Client: Which surface does this minibinder cover on its target, the 16S rRNA (guanine(966)-N(2))-methyltransferase RsmD from Eubacteriales?

The target sequence: MSGLRIIAGTSRGRRLKSPKGMSTRPTSDRVREALFNILSAQVPESSFLDLFSGTGAVAIEALSRGAARAVLVEKDRSSAAVIISNIKLCGLSECAEVLNLDAAKAIKLLGERKENFDLIFIDPPYKKGFEVPSLEKIQGNGLLNVGGIVVVESNKCDLPPERVGQLMVYRRERYGDTALTFYRHDI

The starting binder: EDDPPTVELYDVDGDRLRFIVYFGDNYEVVEISVDEFDPDEVLIVEVRNKSTGEDYVLAIQYDEETDEFLVVLMDEDGNYWVFYYRPREER

In silico complex, binder last:
């Protein structure tokens, strides 16, 4: 049973590689499939930001399904190198950028570049309290396009709040111990 | 000169792979037994430029579709370089 596979799109069936000897929690294919089933209408031609990328599986899936570009943020240097490898293996280098920075620094940098995104994915380390500050910084730096969606993956027992600034929850889904929370601007 | 770092791959007696990482005029050698290589994983090796003390990550994997090694070298600042190497047939 191989690890992560790209589920759909131009890279469907491609196996994503993992760091040798590292004990990492595998990304759930079930959760990733559900995420992109929900976002199916928004992904084509979108700009995608993955703030805590891990192996890159989520952003690479978005690109495979027709996202125009992705920025993948990963603080750990070995993990970032693995992400770069996976992007190259999928032939997606022309539409992907990897930032080896912590999320707060990446958000600031992207804001200074005046970059913005249609879709932003946040899957921070469990119980570190990164969810709300990331949502606040995304808004403060203007990273979310009009009509854009922010998705937070969290534990079912630690759901992010219904409102953070101008972002309001419009959908929540649960898959075992994992929850997905979807935000958009409260217009 | 202040050229970017480069990596070269040599097959040593069919049992080992030798990666030479050049930092301008200096270099470091990384040898990996073929037996340690898992095509489903990325092998991570730390490499230090002994002249400057700067640490790099060397990430090595095999690309099954192109029959090549994909090598990523990343410095402490997050700059990276990508190299492809095809295994040579032995005769």
């Amino acid at each position: 049973m191989s690890g992560l596979r790209i589920i759909a799109g131009t890279s469907r069936g491609r196996r994503l590689k993992s760091p040798k000897g590292m004990s990492t929690r595998p990304t759930s294919d079930r959760v990733r499939e559900a995420l992109f089933n929900i976002l199916s209408a928004q992904v084509p031609e979108s700009s995608f930001l993955d703030l805590f990328s891990g192996t890159g599986a989520v952003a690479i899936e978005a690109l495979s399904r027709g996202a125009a570009r992705a920025v993948l943020v990963e603080k750990d240097r070995s993990s970032a190198a693995v992400i770069i490898s996976n992007i190259k293996l999928c032939g997606l280098s022309e539409c992907a950028e990897v930032l080896n920075l912590d999320a707060a620094k990446a958000i600031k940098l992207l804001g200074e570049r005046k970059e913005n995104f249609d879709l932003i994915f946040i899957d921070p380390p469990y119980k570190k309290g990164f969810e709300v500050p990331s949502l606040e910084k995304i808004q403060g730096n203007g990273l979310l396009n009009v009509g854009g969606i922010v998705v937070v993956e969290s534990n079912k027992c630690d759901l992010p709040p219904e409102r953070v600034g101008q972002l309001m929850v419009y959908r929540r889904e649960r898959y075992g111990d994992t929850a997905l929370t979807f935000y958009r601007h409260d217009i | 000169e202040d050229d970017p770092p480069t990596v070269e791959l040599y097959d040593v007696d069919g049992d080992r792979l030798r990666f030479i990482v050049y930092f301008g005029d200096n270099y470091e050698v990384v040898e990996i037994s073929v037996d340690e290589f898992d095509p489903d994983e990325v092998l991570i090796v730390e490499v230090r430029n002994k002249s400057t003390g700067e640490d790099y990550v060397l990430a090595i994997q095999y690309d099954e579709e192109t029959d090549e090694f994909l090598v990523v070298l990343m410095d402490e600042d997050g700059n990276y370089w990508v190299f492809y190497y095809r295994p040579r047939e032995e005769r």

Consultant: It covers a positively charged target loop from Arg14 to Lys20, a helix face from Arg77 to Leu89, and nearby Asn100. Binder loops meet the target loop, while binder strands lie across the helix. All structures and binding effects here are computed, with no experimental measurements behind them.

Client: With the starting binder as the reference, what does E64D+E65D+M74Y do?

Consultant: It is a far poorer predicted binder, with no reliable placement on the target. In the reference, strand residue Met74 rests against target Arg77, Ala80 and Asn100. In a binder loop, Glu65 pairs with target Arg14 and Glu64 grazes Arg15. Shorter acids or a bulky ring could disrupt these contacts, but their effects cannot be separated.

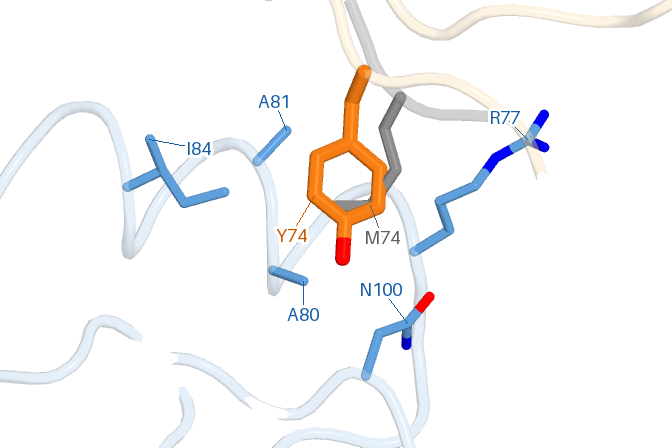
M74Y near target Arg77, Ala80 and Asn100, with the old side chain gray, the new one orange and target residues blue. In every panel, a dashed line is a polar contact in that particular model; the description keeps to bonds found in a majority of the models.

Client: What about Y62A?

Consultant: Computed binding is essentially unchanged. Strand residue Tyr62 only brushes target Lys17, so its ring probably contributes little. Alanine makes no lasting contact, while binder Glu64 gains a salt bridge to Lys17. The reference stays.

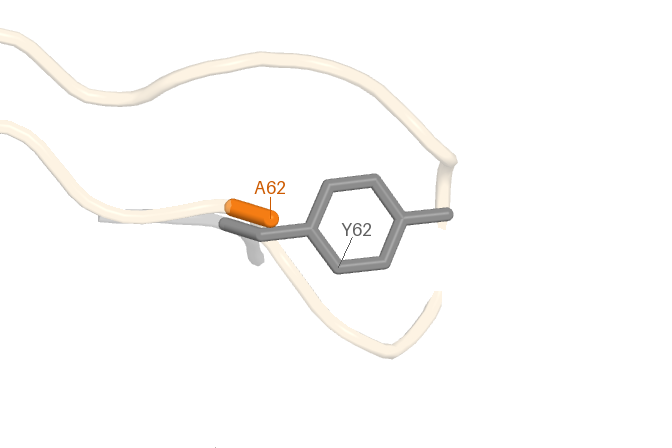
Y62A, with no target residue close enough to draw.

Client: And I44T+E64P+E76R?

Consultant: The modelled interface deteriorates. On its strand, Thr44 still touches target Ser78, as isoleucine does, while Pro64 loses the faint contact with target Arg15. Loop residue Arg76 replaces an acid with a positive charge near target Arg77. Repulsion is plausible, though not isolated.

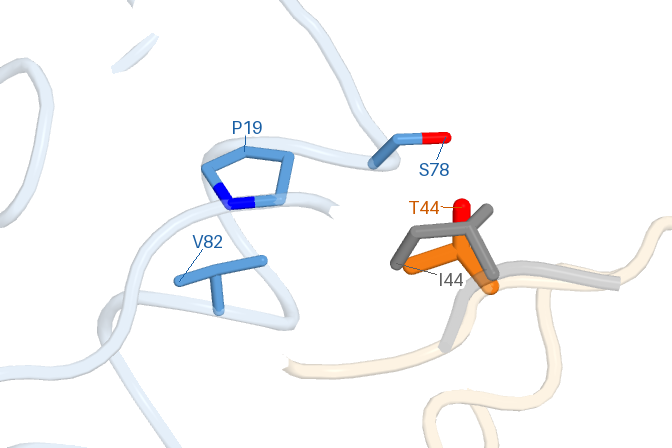
I44T beside target Pro19, Ser78 and Val82.

Client: How does E41K+V42Y+E64L fare?

Consultant: It is predicted to diminish binding, and its placement is uncertain. In the reference loop, Glu41 touches target Lys20, while Val42 touches target Lys17 and Val82 and forms backbone hydrogen bonds with Ser18 and Lys20. Tyrosine may crowd that pairing, and losing acids may be unfavorable beside a basic loop.

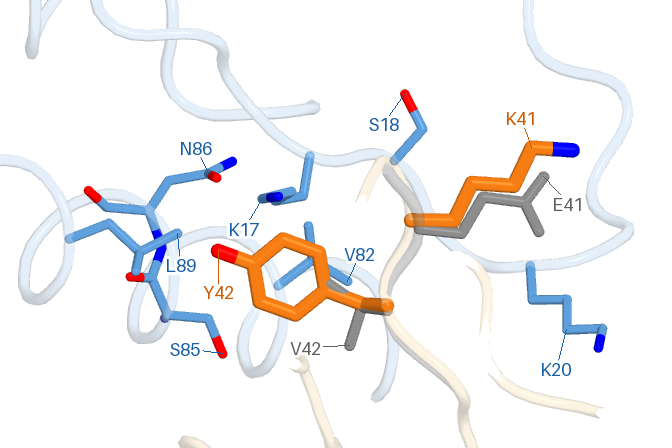
V42Y and E41K overlaid on the reference pose, near target Lys17, Ser18, Lys20 and Val82.

Client: What happens with Y80R?

Consultant: Computed binding goes down sharply, and no convincing complex emerges. Strand residue Tyr80 lies against target Ile84. Arginine is flexible and charged, so it is probably a poor substitute for a ring covering a hydrophobic side chain.

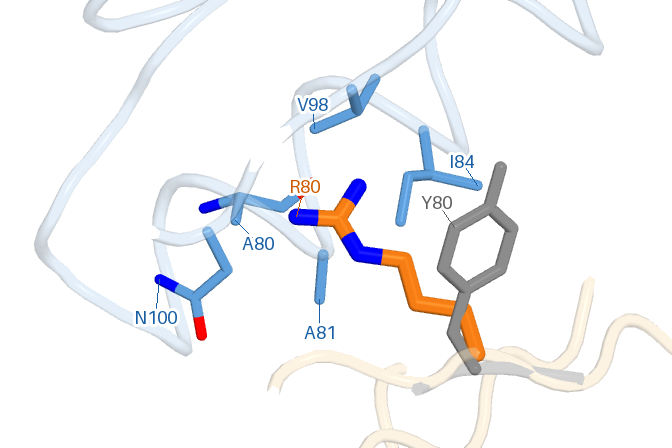
Y80R overlaid on the reference pose, near target Ala80, Ile84 and Val98.

Client: And E65S+L70Y+V72D?

Consultant: This is a much poorer predicted binder, without a dependable pose. Serine cannot keep Glu65's salt bridge to target Arg14. On the binder's sheet, Leu70 meets target Ser85 and Leu89, and Val72 meets Ala81 and Ile84. Burying aspartate there would likely be costly, but the other mutations could also contribute.

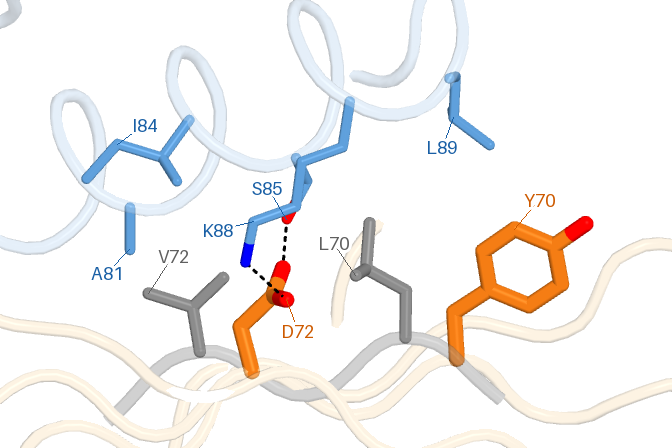
V72D and L70Y facing target Ala81, Ile84, Ser85 and Leu89.

Client: What does V42A do?

Consultant: It is predicted to boost binding and becomes the reference. Alanine gives up valine's packing against target Lys17 and, in this model, Val82, but keeps the backbone hydrogen bonds to Ser18 and Lys20. Binder Ile44 also reaches target Pro19. A smaller side chain may let the two loops settle together.

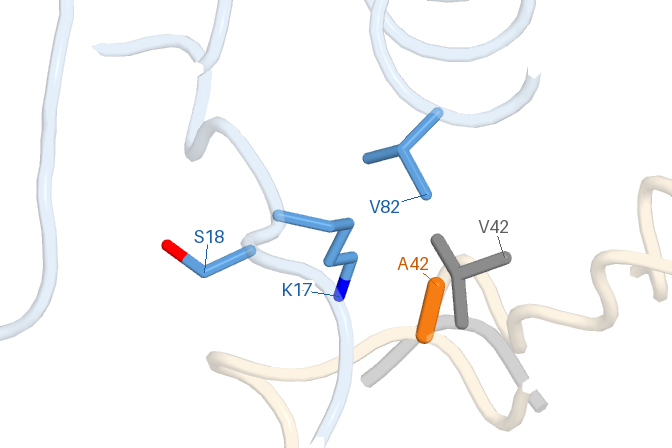
V42A beside target Lys17, Ser18 and Val82.

Client: How about E41Y?

Consultant: Computed binding goes down. Tyrosine keeps this loop position's contact with target Lys20 and adds Ser18, so the contacts alone do not explain the decline.

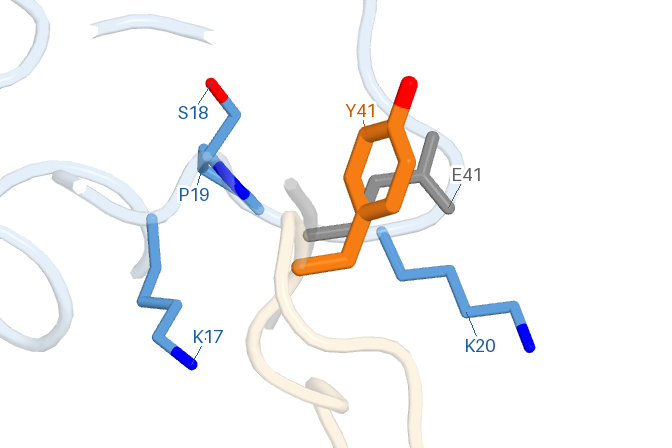
E41Y near target Ser18, Pro19 and Lys20.

Client: And M74E?

Consultant: The modelled interface deteriorates greatly. Methionine's packing against target Arg77, Ala80 and Asn100 gives way to a backbone hydrogen bond with Arg77. Despite the nearby positive charge, this site seems to suit a flexible nonpolar chain better than an acid.

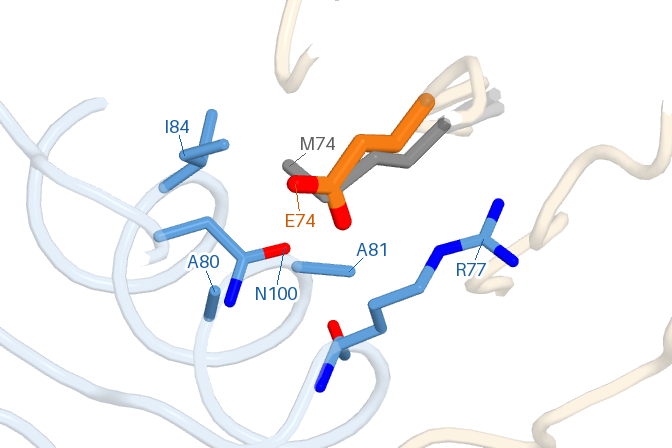
M74E among target Arg77, Ala80 and Asn100.

Client: What comes of G78S?

Consultant: Predicted binding holds level, so the reference stays. Strand residue Gly78 lightly touches target Asn100, and serine adds a hydrogen bond to that residue's backbone. At the interface's edge, such a bond may merely replace one with water.

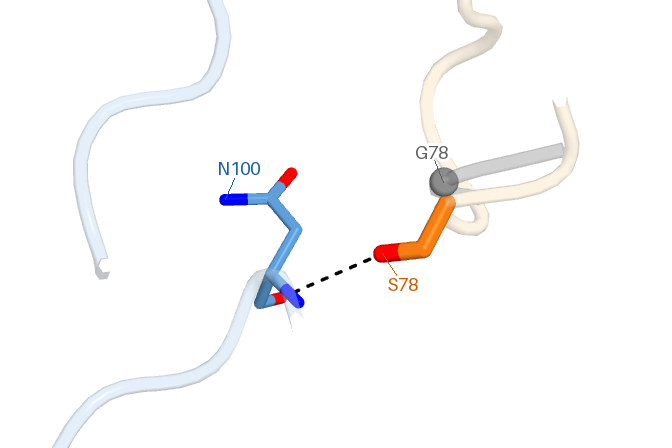
G78S next to target Asn100.

Client: What about D35E+Q61I+F69Y?

Consultant: It is a better predicted binder, and all three mutations carry forward. Loop position 35 and strand position 69 have no persistent target contact before or after. Strand residue Ile61 meets target Lys17 and Ser85, as glutamine does. A nonpolar branch may suit the hydrocarbon stem of Lys17, but no variant isolates that effect.

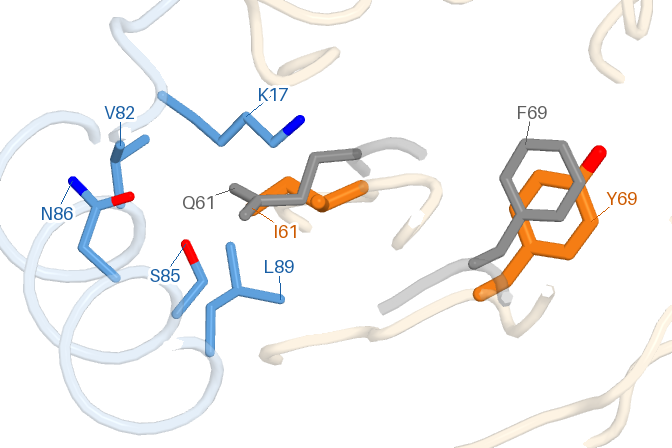
Q61I and F69Y, with target Lys17, Val82, Ser85 and Leu89.

Client: And D40L?

Consultant: This mutation is predicted to diminish binding. Loop residue Asp40 forms a salt bridge with target Arg15. Leucine touches target Ser2, Gly3 and Arg15 and keeps the backbone bond to Ser18, but cannot pair charges. Binder Pro39 and Glu65 also lose packing against target Arg15 and Arg14, respectively. The salt bridge appears worth more than the added surface.

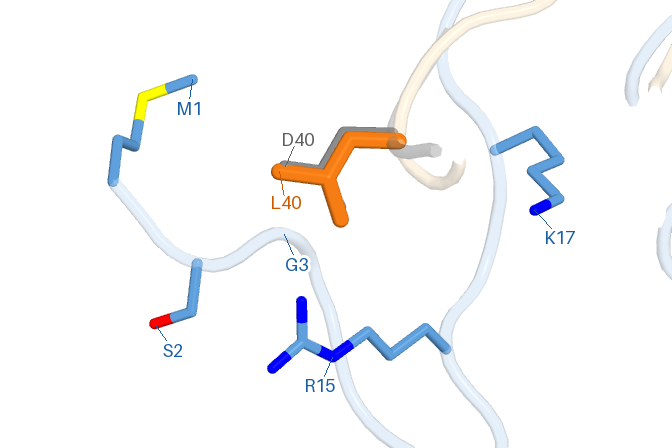
D40L near target Ser2, Gly3 and Arg15.

Client: How does D40E+A42L+Y62K compare?

Consultant: Computed binding goes down steeply. Glu40 touches target Arg15 without the salt bridge, and Lys62 loses the marginal contact with target Lys17. Leu42 keeps the backbone bonds and the target Val82 contact that Ala42 makes in this reference, and adds Pro19. However, binder Pro39, Ile44 and Ala59 lose packing against target Arg15, Pro19 and Ala81, respectively. Extra length at 40 or bulk at 42 may push the surfaces apart.

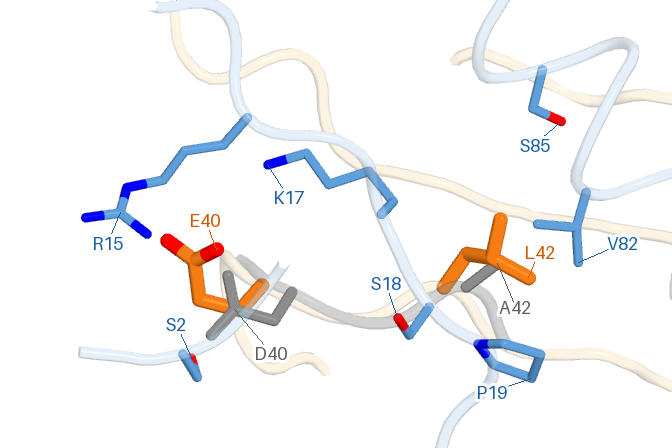
A42L and D40E near target Arg15, Ser18, Pro19 and Val82.

Client: And A42Y+D63I+M74E?

Consultant: This makes a far poorer predicted binder, whose position cannot be trusted. Tyrosine adds bulk where the loops pair, and isoleucine removes the charge of strand residue Asp63, which bridges to target Arg14 and touches Leu89. M74E is already very damaging alone, so little can be concluded about the other two.

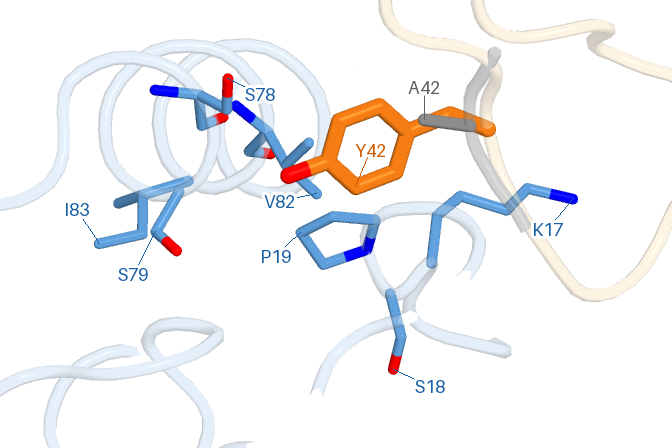
A42Y overlaid on the reference pose, near target Ser18, Pro19 and Val82.

Client: What does G78S do on the current reference?

Consultant: Again, computed binding hardly moves, and the mutation is not kept. Here serine, like glycine, only skims target Asn100, while binder Ile61 gains contact with target Leu89. The earlier hydrogen bond seems incidental.

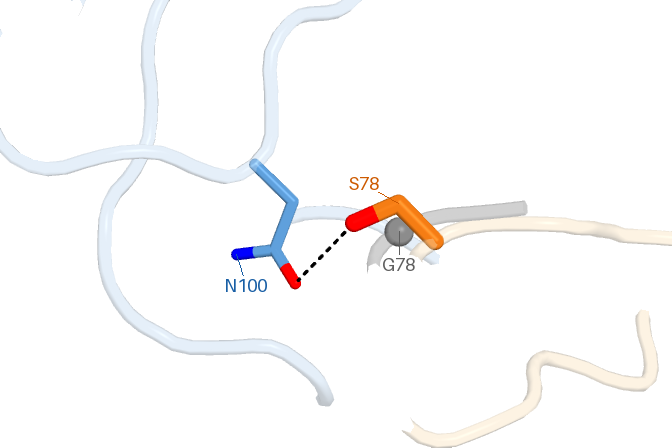
G78S alongside target Asn100.

Client: What about V72M?

Consultant: The modelled interface deteriorates severely. Val72 sits against target Ala81, Ile84 and Ser85, and methionine loses Ser85. Binder Tyr62, Glu64 and Met74 gain contacts, but Ala42 loses target Val82, and Ile44 loses target Pro19 and Ser78. The longer chain probably shifts the binder on the helix, so hydrophobicity alone seems insufficient.

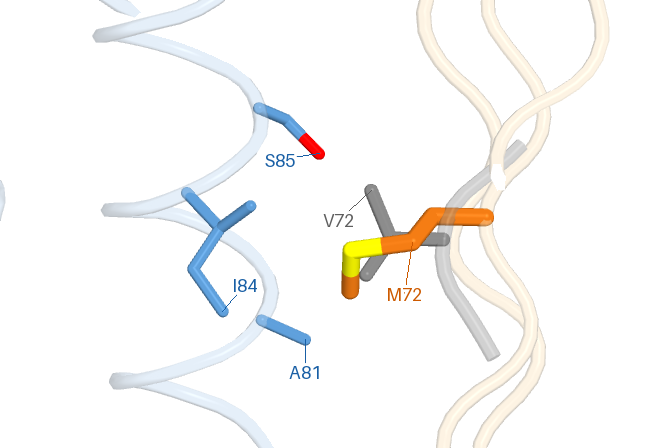
V72M against target Ala81, Ile84 and Ser85.

Client: And P39E+D40Y+V72S?

Consultant: It is predicted to diminish binding greatly, leaving no credible pose. In the reference, loop residue Pro39 rests on target Arg15 and makes a backbone hydrogen bond with Lys17. The variant removes proline's rigidity, Asp40's charge and Val72's nonpolar branch together, and any of these could matter.

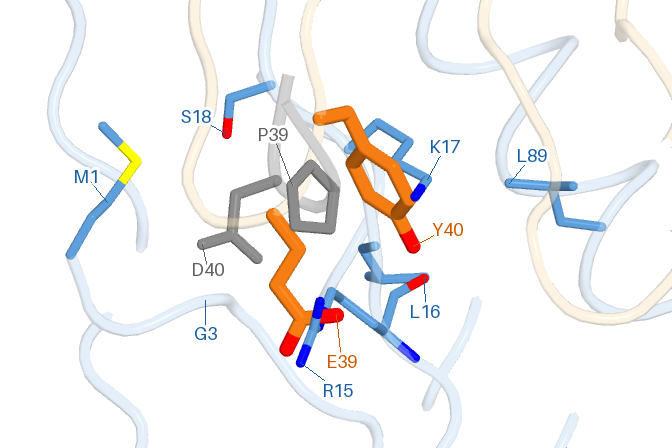
D40Y and P39E overlaid on the reference pose, near target Arg15, Lys17 and Ser18.

Client: How does E41Y+L70I+Y84L fare?

Consultant: The modelled interface improves, making this the reference. Tyr41 again adds target Ser18 to its Lys20 contact. Ile70 keeps leucine's contacts with target Ser85, Lys88 and Leu89. Strand residue Leu84 settles against target Lys88, which tyrosine only grazes, and binder Ile61 reaches target Leu89. Since E41Y alone is unfavorable on an earlier reference, a closer fit along the helix may explain the gain, though no mutation can be credited individually.

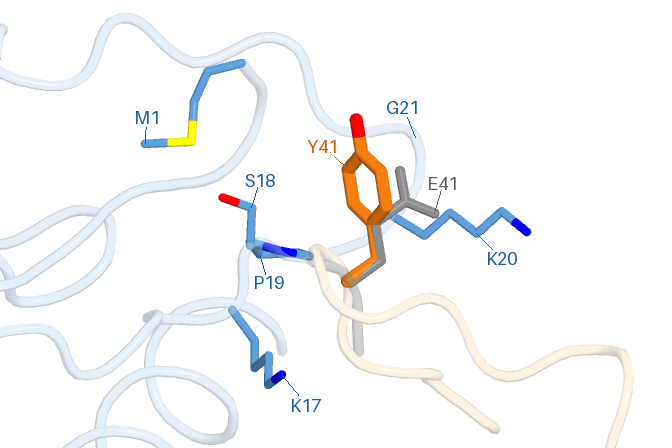
E41Y beside target Ser18, Pro19 and Lys20.

Client: Which design is best overall?

Consultant: That variant, which carries D35E+E41Y+V42A+Q61I+F69Y+L70I+Y84L. It is a far better predicted binder than the start, and its interface is modelled with confidence.

Its sequence: EDDPPTVELYDVDGDRLRFIVYFGDNYEVVEISVEEFDPDYALIVEVRNKSTGEDYVLAIIYDEETDEYIVVLMDEDGNYWVFLYRPREER

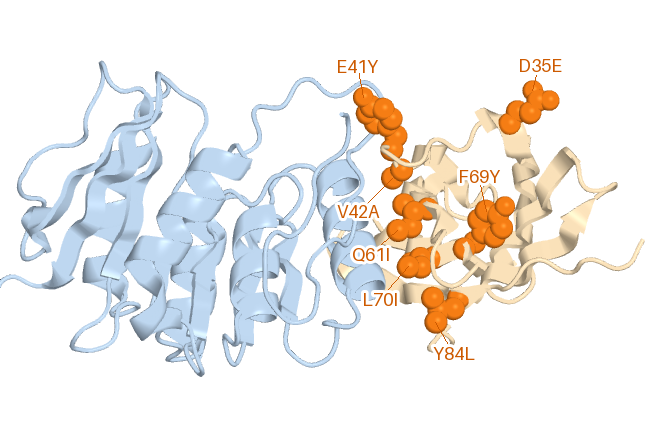
The whole final complex, with the target pale blue, the binder pale orange and side chains that differ from the start as orange spheres.

Client: So what does this target want from a binder?

Consultant: Along the target's basic loop, the predictions favor acids that reach its charges: binder Asp40 for Arg15, with less direct evidence for Asp63 and Glu65 at Arg14. They also favor a small side chain at binder position 42, whose backbone pairs with target Ser18.

Over the target helix, they favor closely fitted, largely nonpolar side chains: compact Val72 against Ala81 and Ile84, flexible Met74 against Arg77 and Ala80, and aromatic Tyr80 against Ile84. Binder Ile61, Ile70 and Leu84 extend that surface across target Ser85, Lys88 and Leu89, although their support comes only from combined mutations.

The predictions argue against charge at binder positions 74 and 80, extra length at 72, loss of the salt bridge at 40, and probably bulk at 42. Positions 62 and 78 appear tolerant of small residues, and added contacts do not by themselves mean better predicted binding.